Shaping a minibinder against an Aha1-like domain

The target was an Activator of Hsp90 ATPase homologue 1/2-like C-terminal domain-containing protein, and the sequence used may represent just one domain of it. The binding site ran from a helical patch, across a loop containing a proline, to a pair of strands joined by an acidic turn.

Target sequence: MKKLSYTQEISASPERVYDLMLGLSDKRTYEQWCATFNPTSTWEGGWNTGDKILFIGISEDGSKGGMVARIAENDPGKYVSIEHCGIMENGVEITEGEKVDSWKGAHENYRFEATANGTRVTAEVDTVDEYASYFDETWPKALDELKKICE

Starting minibinder, 93 residues: NNYDFEGKSEERIKKFIRAYLDVIHDTLSDIVERNEDGGLLNRVSLALDVVEDAVKYIDDEELKRAVLFYRLLEYAFASEGLREIGVEIVKER

A model of the two together, with the target as the first chain:
Amino acid sequence: MKKLSYTQEISASPERVYDLMLGLSDKRTYEQWCATFNPTSTWEGGWNTGDKILFIGISEDGSKGGMVARIAENDPGKYVSIEHCGIMENGVEITEGEKVDSWKGAHENYRFEATANGTRVTAEVDTVDEYASYFDETWPKALDELKKICE
Amino acid sequence: NNYDFEGKSEERIKKFIRAYLDVIHDTLSDIVERNEDGGLLNRVSLALDVVEDAVKYIDDEELKRAVLFYRLLEYAFASEGLREIGVEIVKER
């Protein structure tokens, strides 16, 4: 497993970028920038440290699928760490076995650093080699959408 | 999205299309409610790109027409002159 990093400069306060990225005031802001990954993306659950959260979309068979996760850390406006615990298939959460072993314990981390002109947001993502090219192509586009939403 | 529809059963593909159309409709409804279309219309457009590829693998004219209908709604929402017509159509459904 390898760690990839993607950075965007956004002309908005760290608190605003944090709120809109997670969709805390309005889940639709999360859904807007994440549409780059999957146009049906959403989340269900909580964002407080220790909370369970589901990152959900429509899978190939029309059923609810996605990732089962836990919020490892949430320091509002500064840092968020998301630990991947498993997957969802047909609305069923799977946190053990071969289907989840390669991704279990991977982290997706967001850092929000104040700058003279706004915020530097950094997404750090644990991944396997198979997804590296997809992430290199997609994360910058997704962060560009977040920038548009915030500014 | 790396969906591969070739070789999948037609019934699975139809379920997929129906689920996507539900998300498309809900997103358009939110645009109407909020009177805004920034990234939300882009979400609709991207979802339509996916289902327009999916309909190539089914033989269901009613579902194909539904996909076309939502694409035309998306065009109406994107048009400065046609948005109000699109808004009214969504409100009626």

All structures and binding effects described here were predicted by computation, and none was measured in an experiment.

In the starting model, binder residues Y3, R12, F16 and A19 covered the target's strands and turn, from I58 to G62. Binder residues Y20 and V23 in helix 1, with R43, L46 and A47 in helix 2, gathered around the target's P39 and T40. At the helical patch, the binder's D30, R34 and L40 met target R28. Each mutant was made from, and compared with, the parent sequence, meaning the best design up to that point. Substitutions always refer to the binder.

The first mutant, F16L+D37P, gave a predicted gain. In helix 1, phenylalanine 16 had rested against target I58, S59 and E60, whereas the smaller leucine kept only E60. Loop position 37 had no lasting contact with either side chain, though proline may have stiffened the loop. Elsewhere, binder N2 reached target Y134 and the backbone of binder D4 hydrogen bonded to target E60, while contacts to target G62 and T40 were lost. Neither substitution could be credited alone, and both entered the parent sequence.

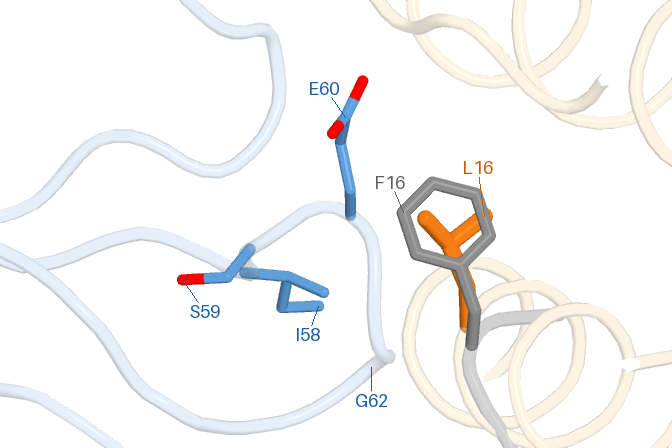
F16L beside target I58, S59, E60 and G62, with the old side chain in gray, the new one in orange and target residues in blue. Here and below, any dashes link polar atoms that lie close in one sampled model; the text counts only contacts that most of the models share.

N1S+K15R+R34A left the prediction about where it was, and was not kept. Position 15 traded its contact with target G62 for a hydrogen bond to the backbone of D61. Alanine 34 gave up a salt bridge to target D26 but also removed a positive charge from beside target R28, effects that may have offset each other. Position 1 only grazed the target in either form.

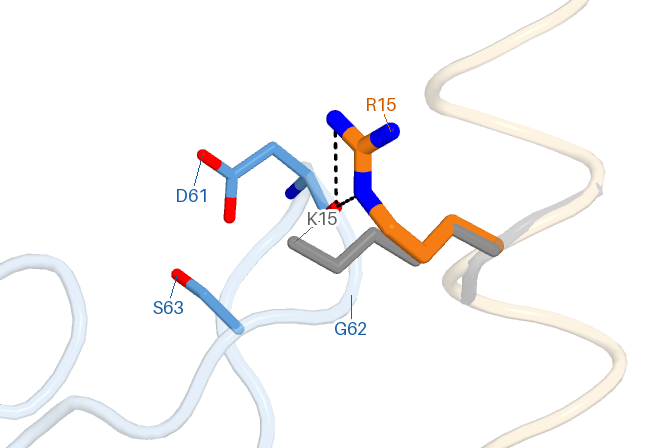
K15R with target D61, G62 and S63.

Y20L+V23T was strongly disfavored by the calculation. Binder Y20 had spanned target P39, T40 and I58, linking the central loop to the neighboring strand, and leucine merely brushed the last two. Threonine 23 still touched target T40, as valine had. Losing the reach of the aromatic ring was the likelier cause, although a polar hydroxyl at position 23 could have added to the cost.

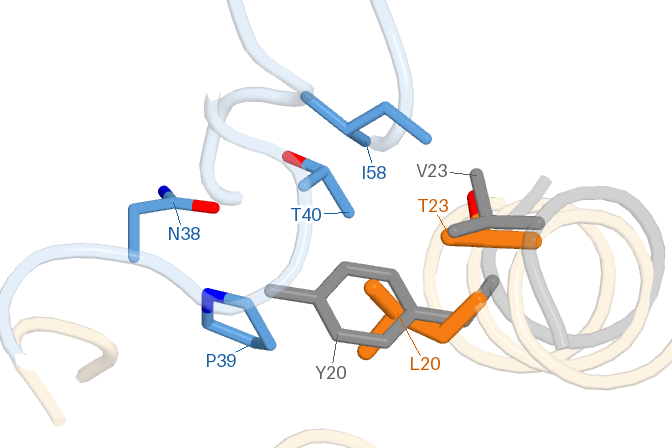
Y20L+V23T with target N38, P39, T40 and I58.

With R12E+K15G+Y20H came a large predicted loss. The binder could no longer be placed reliably on the target, so only the old contacts offered clues. Binder R12 had formed a salt bridge with target D61, which glutamate would be expected to repel. Glycine removed the side chain that met target G62 and tends to destabilize helices, while histidine offered a smaller, more polar ring at position 20. Any of these could have contributed.

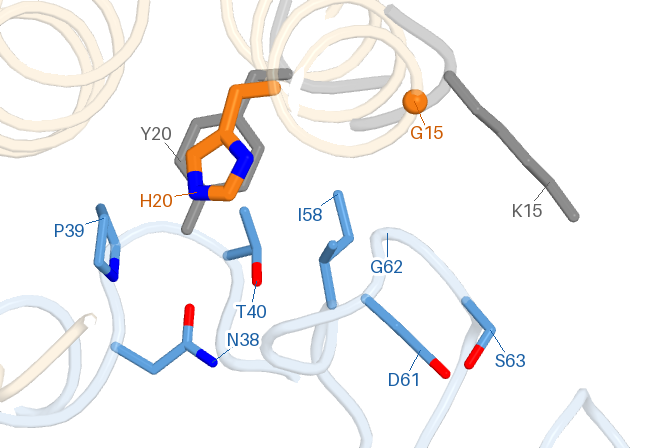
Y20H and K15G with target N38, P39, T40, I58 and D61 to S63.

D4H+D30A made no appreciable difference to the prediction, and the parent sequence stayed. Position 4 bonded to target E60 through its backbone, which histidine could do as well as aspartate. Alanine 30 still touched target R28 but could not form the salt bridge, suggesting that this charge pair was dispensable.

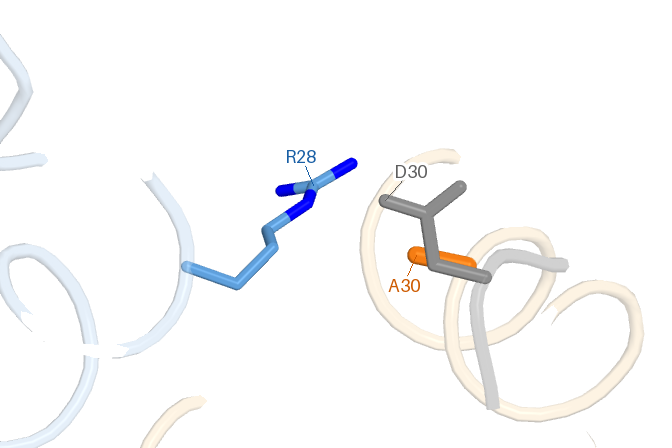
D30A with target R28.

The single substitution N2L was favored by the calculation. In the binder's N-terminal loop, asparagine had leaned on target Y134, and leucine settled against target N38 instead. Binder Y20 also gained a hydrogen bond to N38, while the backbone bond from binder D4 to target E60 disappeared. The benefit belonged to this substitution, perhaps because a nonpolar side chain fitted the edge of the central loop and sheltered the new hydrogen bond. L2 was carried forward.

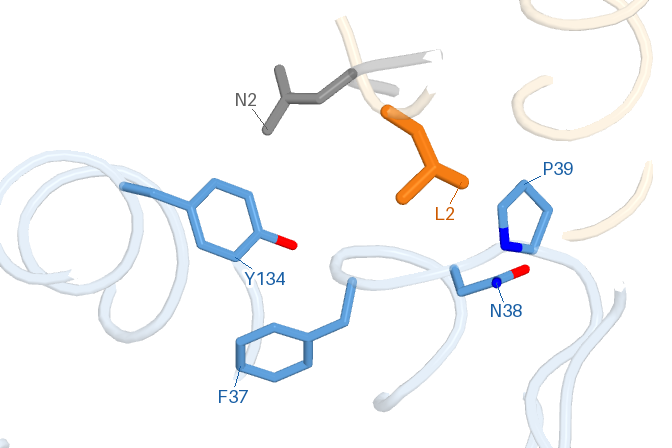
N2L with target F37, N38, P39 and Y134.

For N35G+Y75I, the calculation showed essentially no change. Neither position 35, in a binder loop, nor position 75, in helix 3, engaged the target consistently before or after. The pair was not retained.

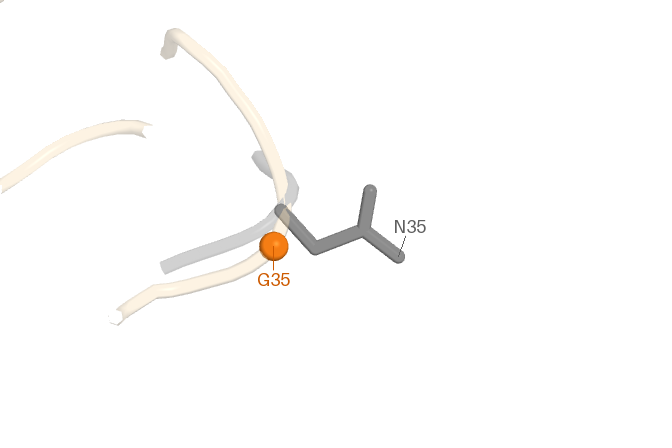
N35G, with no target residue near enough to be drawn.

N35G alone was likewise neutral in the prediction, again with no stable target contact. This implied that the previous mutant had not concealed two sizable, opposing effects. The parent sequence kept its asparagine.

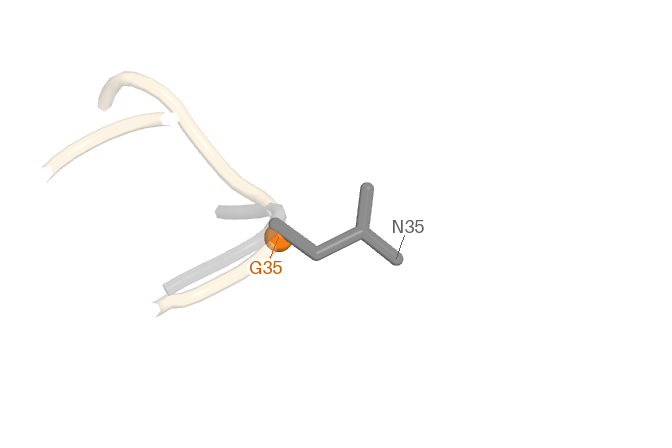
N35G as a single substitution, with no target residue within drawing range.

R12H+R34A+G86A produced a predicted gain and became the parent sequence. Histidine 12 stayed against target D61, and position 86, in helix 4, remained out of contact. Alanine 34 let go of the target, ending both the salt bridge to D26 and the close approach to positively charged R28. Binder R43 also left the vicinity of target R28 and paired with target E31. Better charge matching was a plausible explanation, as was alanine steadying helix 4, but R34A had already appeared in a neutral mutant and no substitution was isolated here.

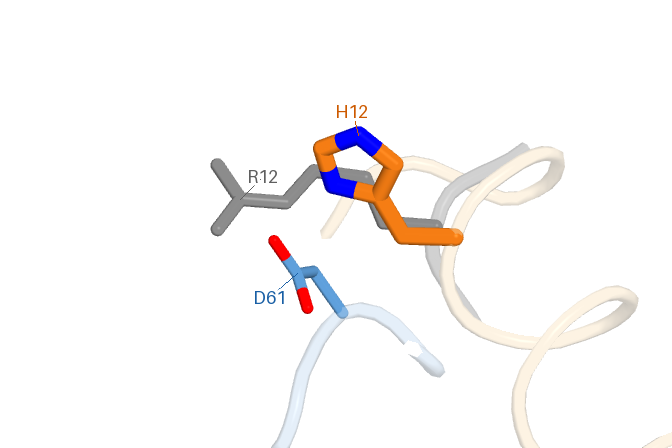
R12H with target D61.

The calculation strongly disfavored L2F+K15Q. Phenylalanine 2 still lay against target N38, but glutamine 15 only skimmed target D61 and G62, where lysine had made steady contact with G62. The salt bridge from binder R43 to target E31 was lost too. The ring may have been too bulky, or the acidic turn may have needed a positive charge nearby, and this pair could not separate the two ideas.

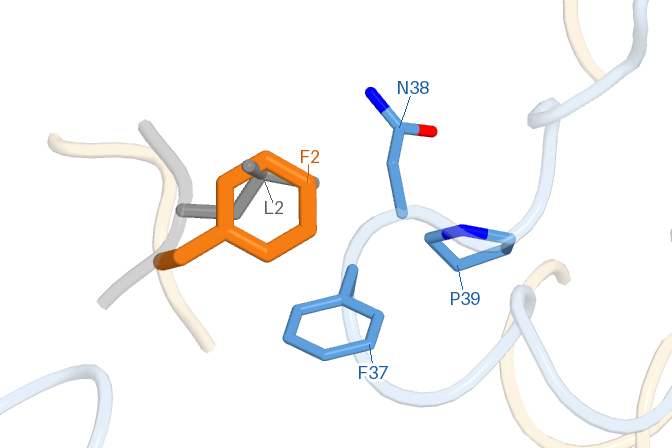
L2F with target F37, N38 and P39.

K15R+L40Y came out about level with the parent sequence and was set aside. Arginine 15 preserved the positive charge and the contact with target G62, adding a hydrogen bond to the D61 backbone. In helix 2, tyrosine 40 reached target T29 as well as R28 and Q32. However, binder Y20 lost its bond to target N38, and binder D30 slipped off target R28. The added contacts brought no net predicted benefit.

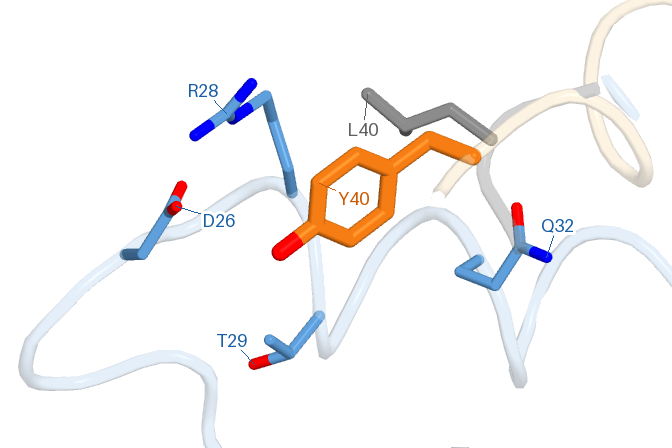
L40Y with target D26, R28, T29 and Q32.

A large predicted loss followed L16I+D30E. Isoleucine, which branches closer to the backbone than leucine, shifted position 16 from target E60 to G62. Glutamate 30 still touched target R28, but its longer side chain brought a negative charge near target E31. Poorer shape fit, charge repulsion or both may have outweighed the contacts that binder K8 and R43 picked up.

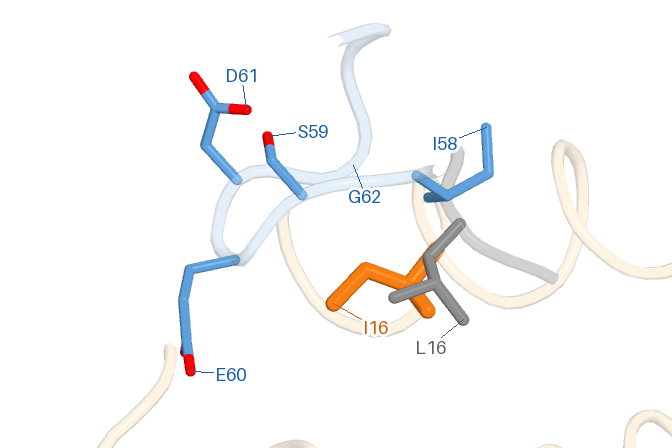
L16I with the target stretch from I58 to G62.

H12D+D30W was disfavored by the calculation. Aspartate 12 remained against target D61, placing two acidic side chains together. Tryptophan 30 kept the contact with target R28 and extended it to E31. No lost contact explained the result, but it was consistent with the earlier mutant containing R12E in suggesting that an acid suited position 12 poorly. Bulk at position 30 was another possible cost.

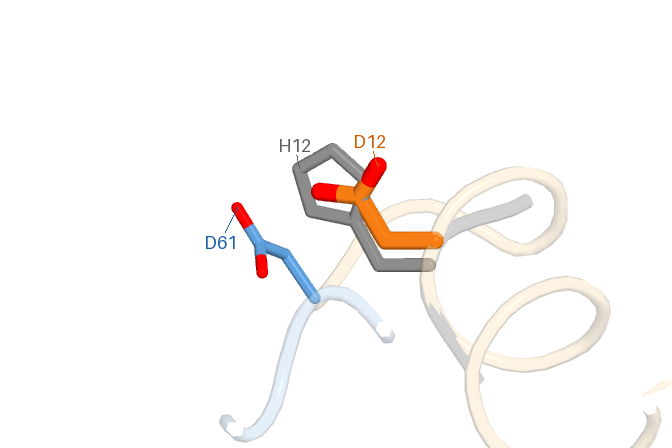
H12D with target D61.

Y3F+L40Q+L46F led to a large predicted loss. Without the tyrosine hydroxyl, position 3 still lay along target S59 and E60 but no longer hydrogen bonded to the I58 backbone. Glutamine 40 held target R28 and lost Q32, while phenylalanine 46 added target T36 to its contacts with A35 and P39. The missing hydrogen bond was a reasonable suspect, since such a bond can hold a loop in position, but the other two substitutions could not be cleared.

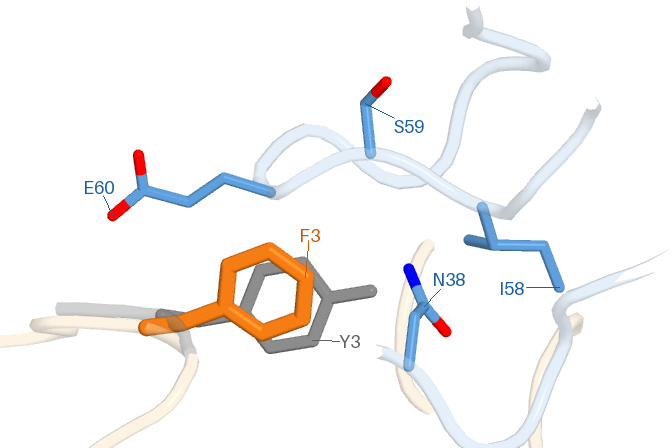
Y3F with target N38, I58, S59 and E60.

The calculation favored E36D+L40G, and both substitutions joined the parent sequence. Glutamate 36 had made no regular contact, but the shorter aspartate hydrogen bonded to target Q32. Glycine 40 surrendered nearly all of leucine's contact with target R28 and Q32, possibly making room for the preceding binder loop to approach. The rest of the interface shifted as well. Binder Y3 and L16 took over from Y20 against target I58, and the binder's D4 backbone again bonded to target E60, while binder V23 and D30 no longer nestled against target T40 and R28, respectively.

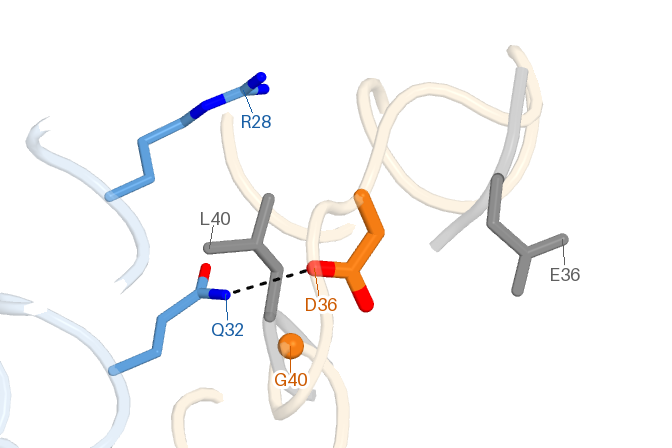
E36D+L40G with target R28 and Q32.

L2I had little predicted effect, so leucine stayed. Isoleucine met target N38 just as leucine had, suggesting that this position accepted either shape of medium-sized aliphatic side chain.

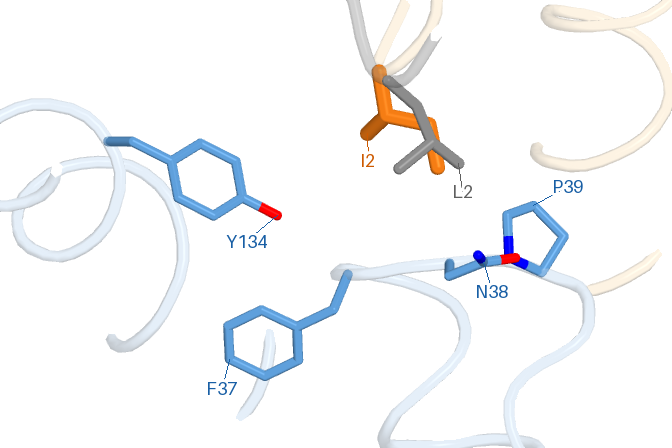
L2I with target F37, N38, P39 and Y134.

L2K+I31V+N35G resulted in a predicted loss. Lysine 2 did not maintain the contact with target N38, and position 31 stayed out of the interface. N35G had been harmless earlier, but in this parent sequence the backbone of binder N35 bonded to target R28, and that bond vanished with glycine. Binder P37 also left target D26, and binder Y3 and L16 lost their packing with target I58. The earlier neutral result therefore could not rule out a cost from N35G here.

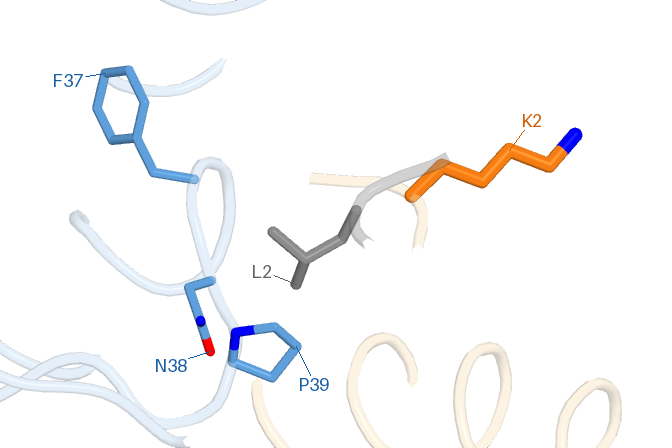
L2K with target F37, N38 and P39.

L16F+N42K was heavily disfavored by the calculation. The restored phenylalanine touched target S59 and G62 in addition to I58 and E60, yet binder L2, Y3 and D4 lost contacts with target N38, I58 and E60, respectively. As the first mutant had also suggested, the ring may have crowded out the N-terminal loop. Meanwhile, lysine 42 hardly reached target E145, where asparagine had rested, so the opposite charges yielded no salt bridge.

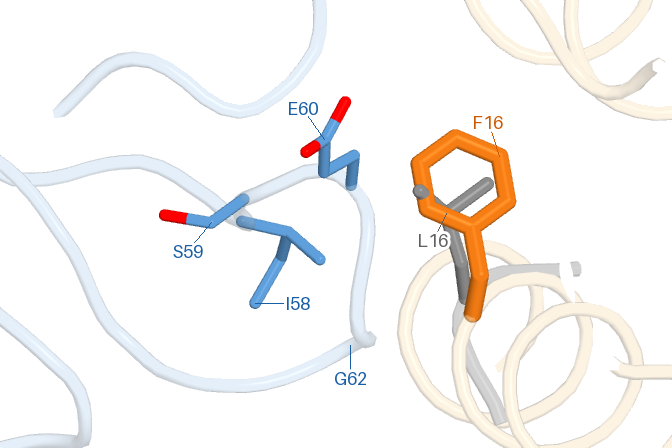
L16F with target I58, S59, E60 and G62.

The best design overall was the parent sequence established by E36D+L40G. It carried N2L+R12H+F16L+R34A+E36D+D37P+L40G+G86A, and showed a large predicted gain over the start, with a confidently modelled interface.

Final sequence: NLYDFEGKSEEHIKKLIRAYLDVIHDTLSDIVEANDPGGGLNRVSLALDVVEDAVKYIDDEELKRAVLFYRLLEYAFASEGLREIAVEIVKER

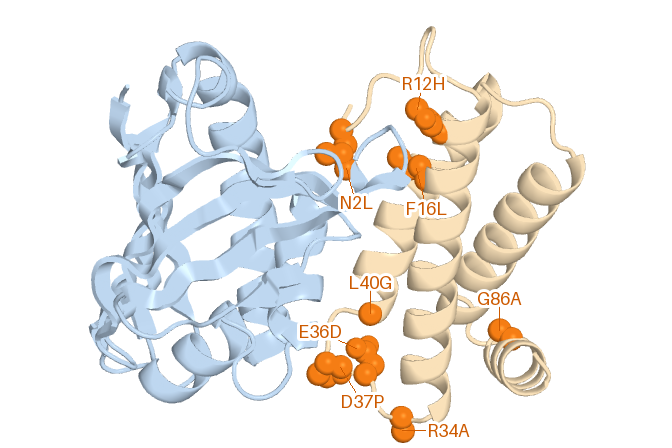
The final complex, with the target in pale blue, the binder in pale orange and side chains that differ from the start as orange spheres.

At the target's strands and acidic turn, the predictions favored a binder with tyrosine at position 3, able to bond to the I58 backbone, and leucine at 16 against I58 and E60. Histidine at binder position 12 and lysine or arginine at 15 suited target D61 and G62, and binder K8 paired with target E60. At the central loop, they favored leucine or isoleucine at binder position 2 and tyrosine at 20, together covering target N38, P39 and T40. Binder R43 tied target E31 to the P39 backbone, supported by nonpolar L46, A47 and V50 on the same helix.

At the helical patch, the favored arrangement was a close-lying binder loop flanked by small residues at 34 and 40. Binder D36 and the G38 backbone bonded to target Q32, the binder's N35 backbone bonded to target R28, and binder P37 lay against target D26, R28 and T29.

The changes to avoid were inferred from combined substitutions, so each remained less certain than the outcome of its mutant. The predictions disfavored designs with an acid at binder position 12, no positive charge at 15, phenylalanine or isoleucine at 16, phenylalanine or lysine at 2, a larger residue at 30, or a replacement for either Y3 or Y20. Across the site, they favored side chains that matched the local charge and left room for their neighbors over those that simply touched more of the target.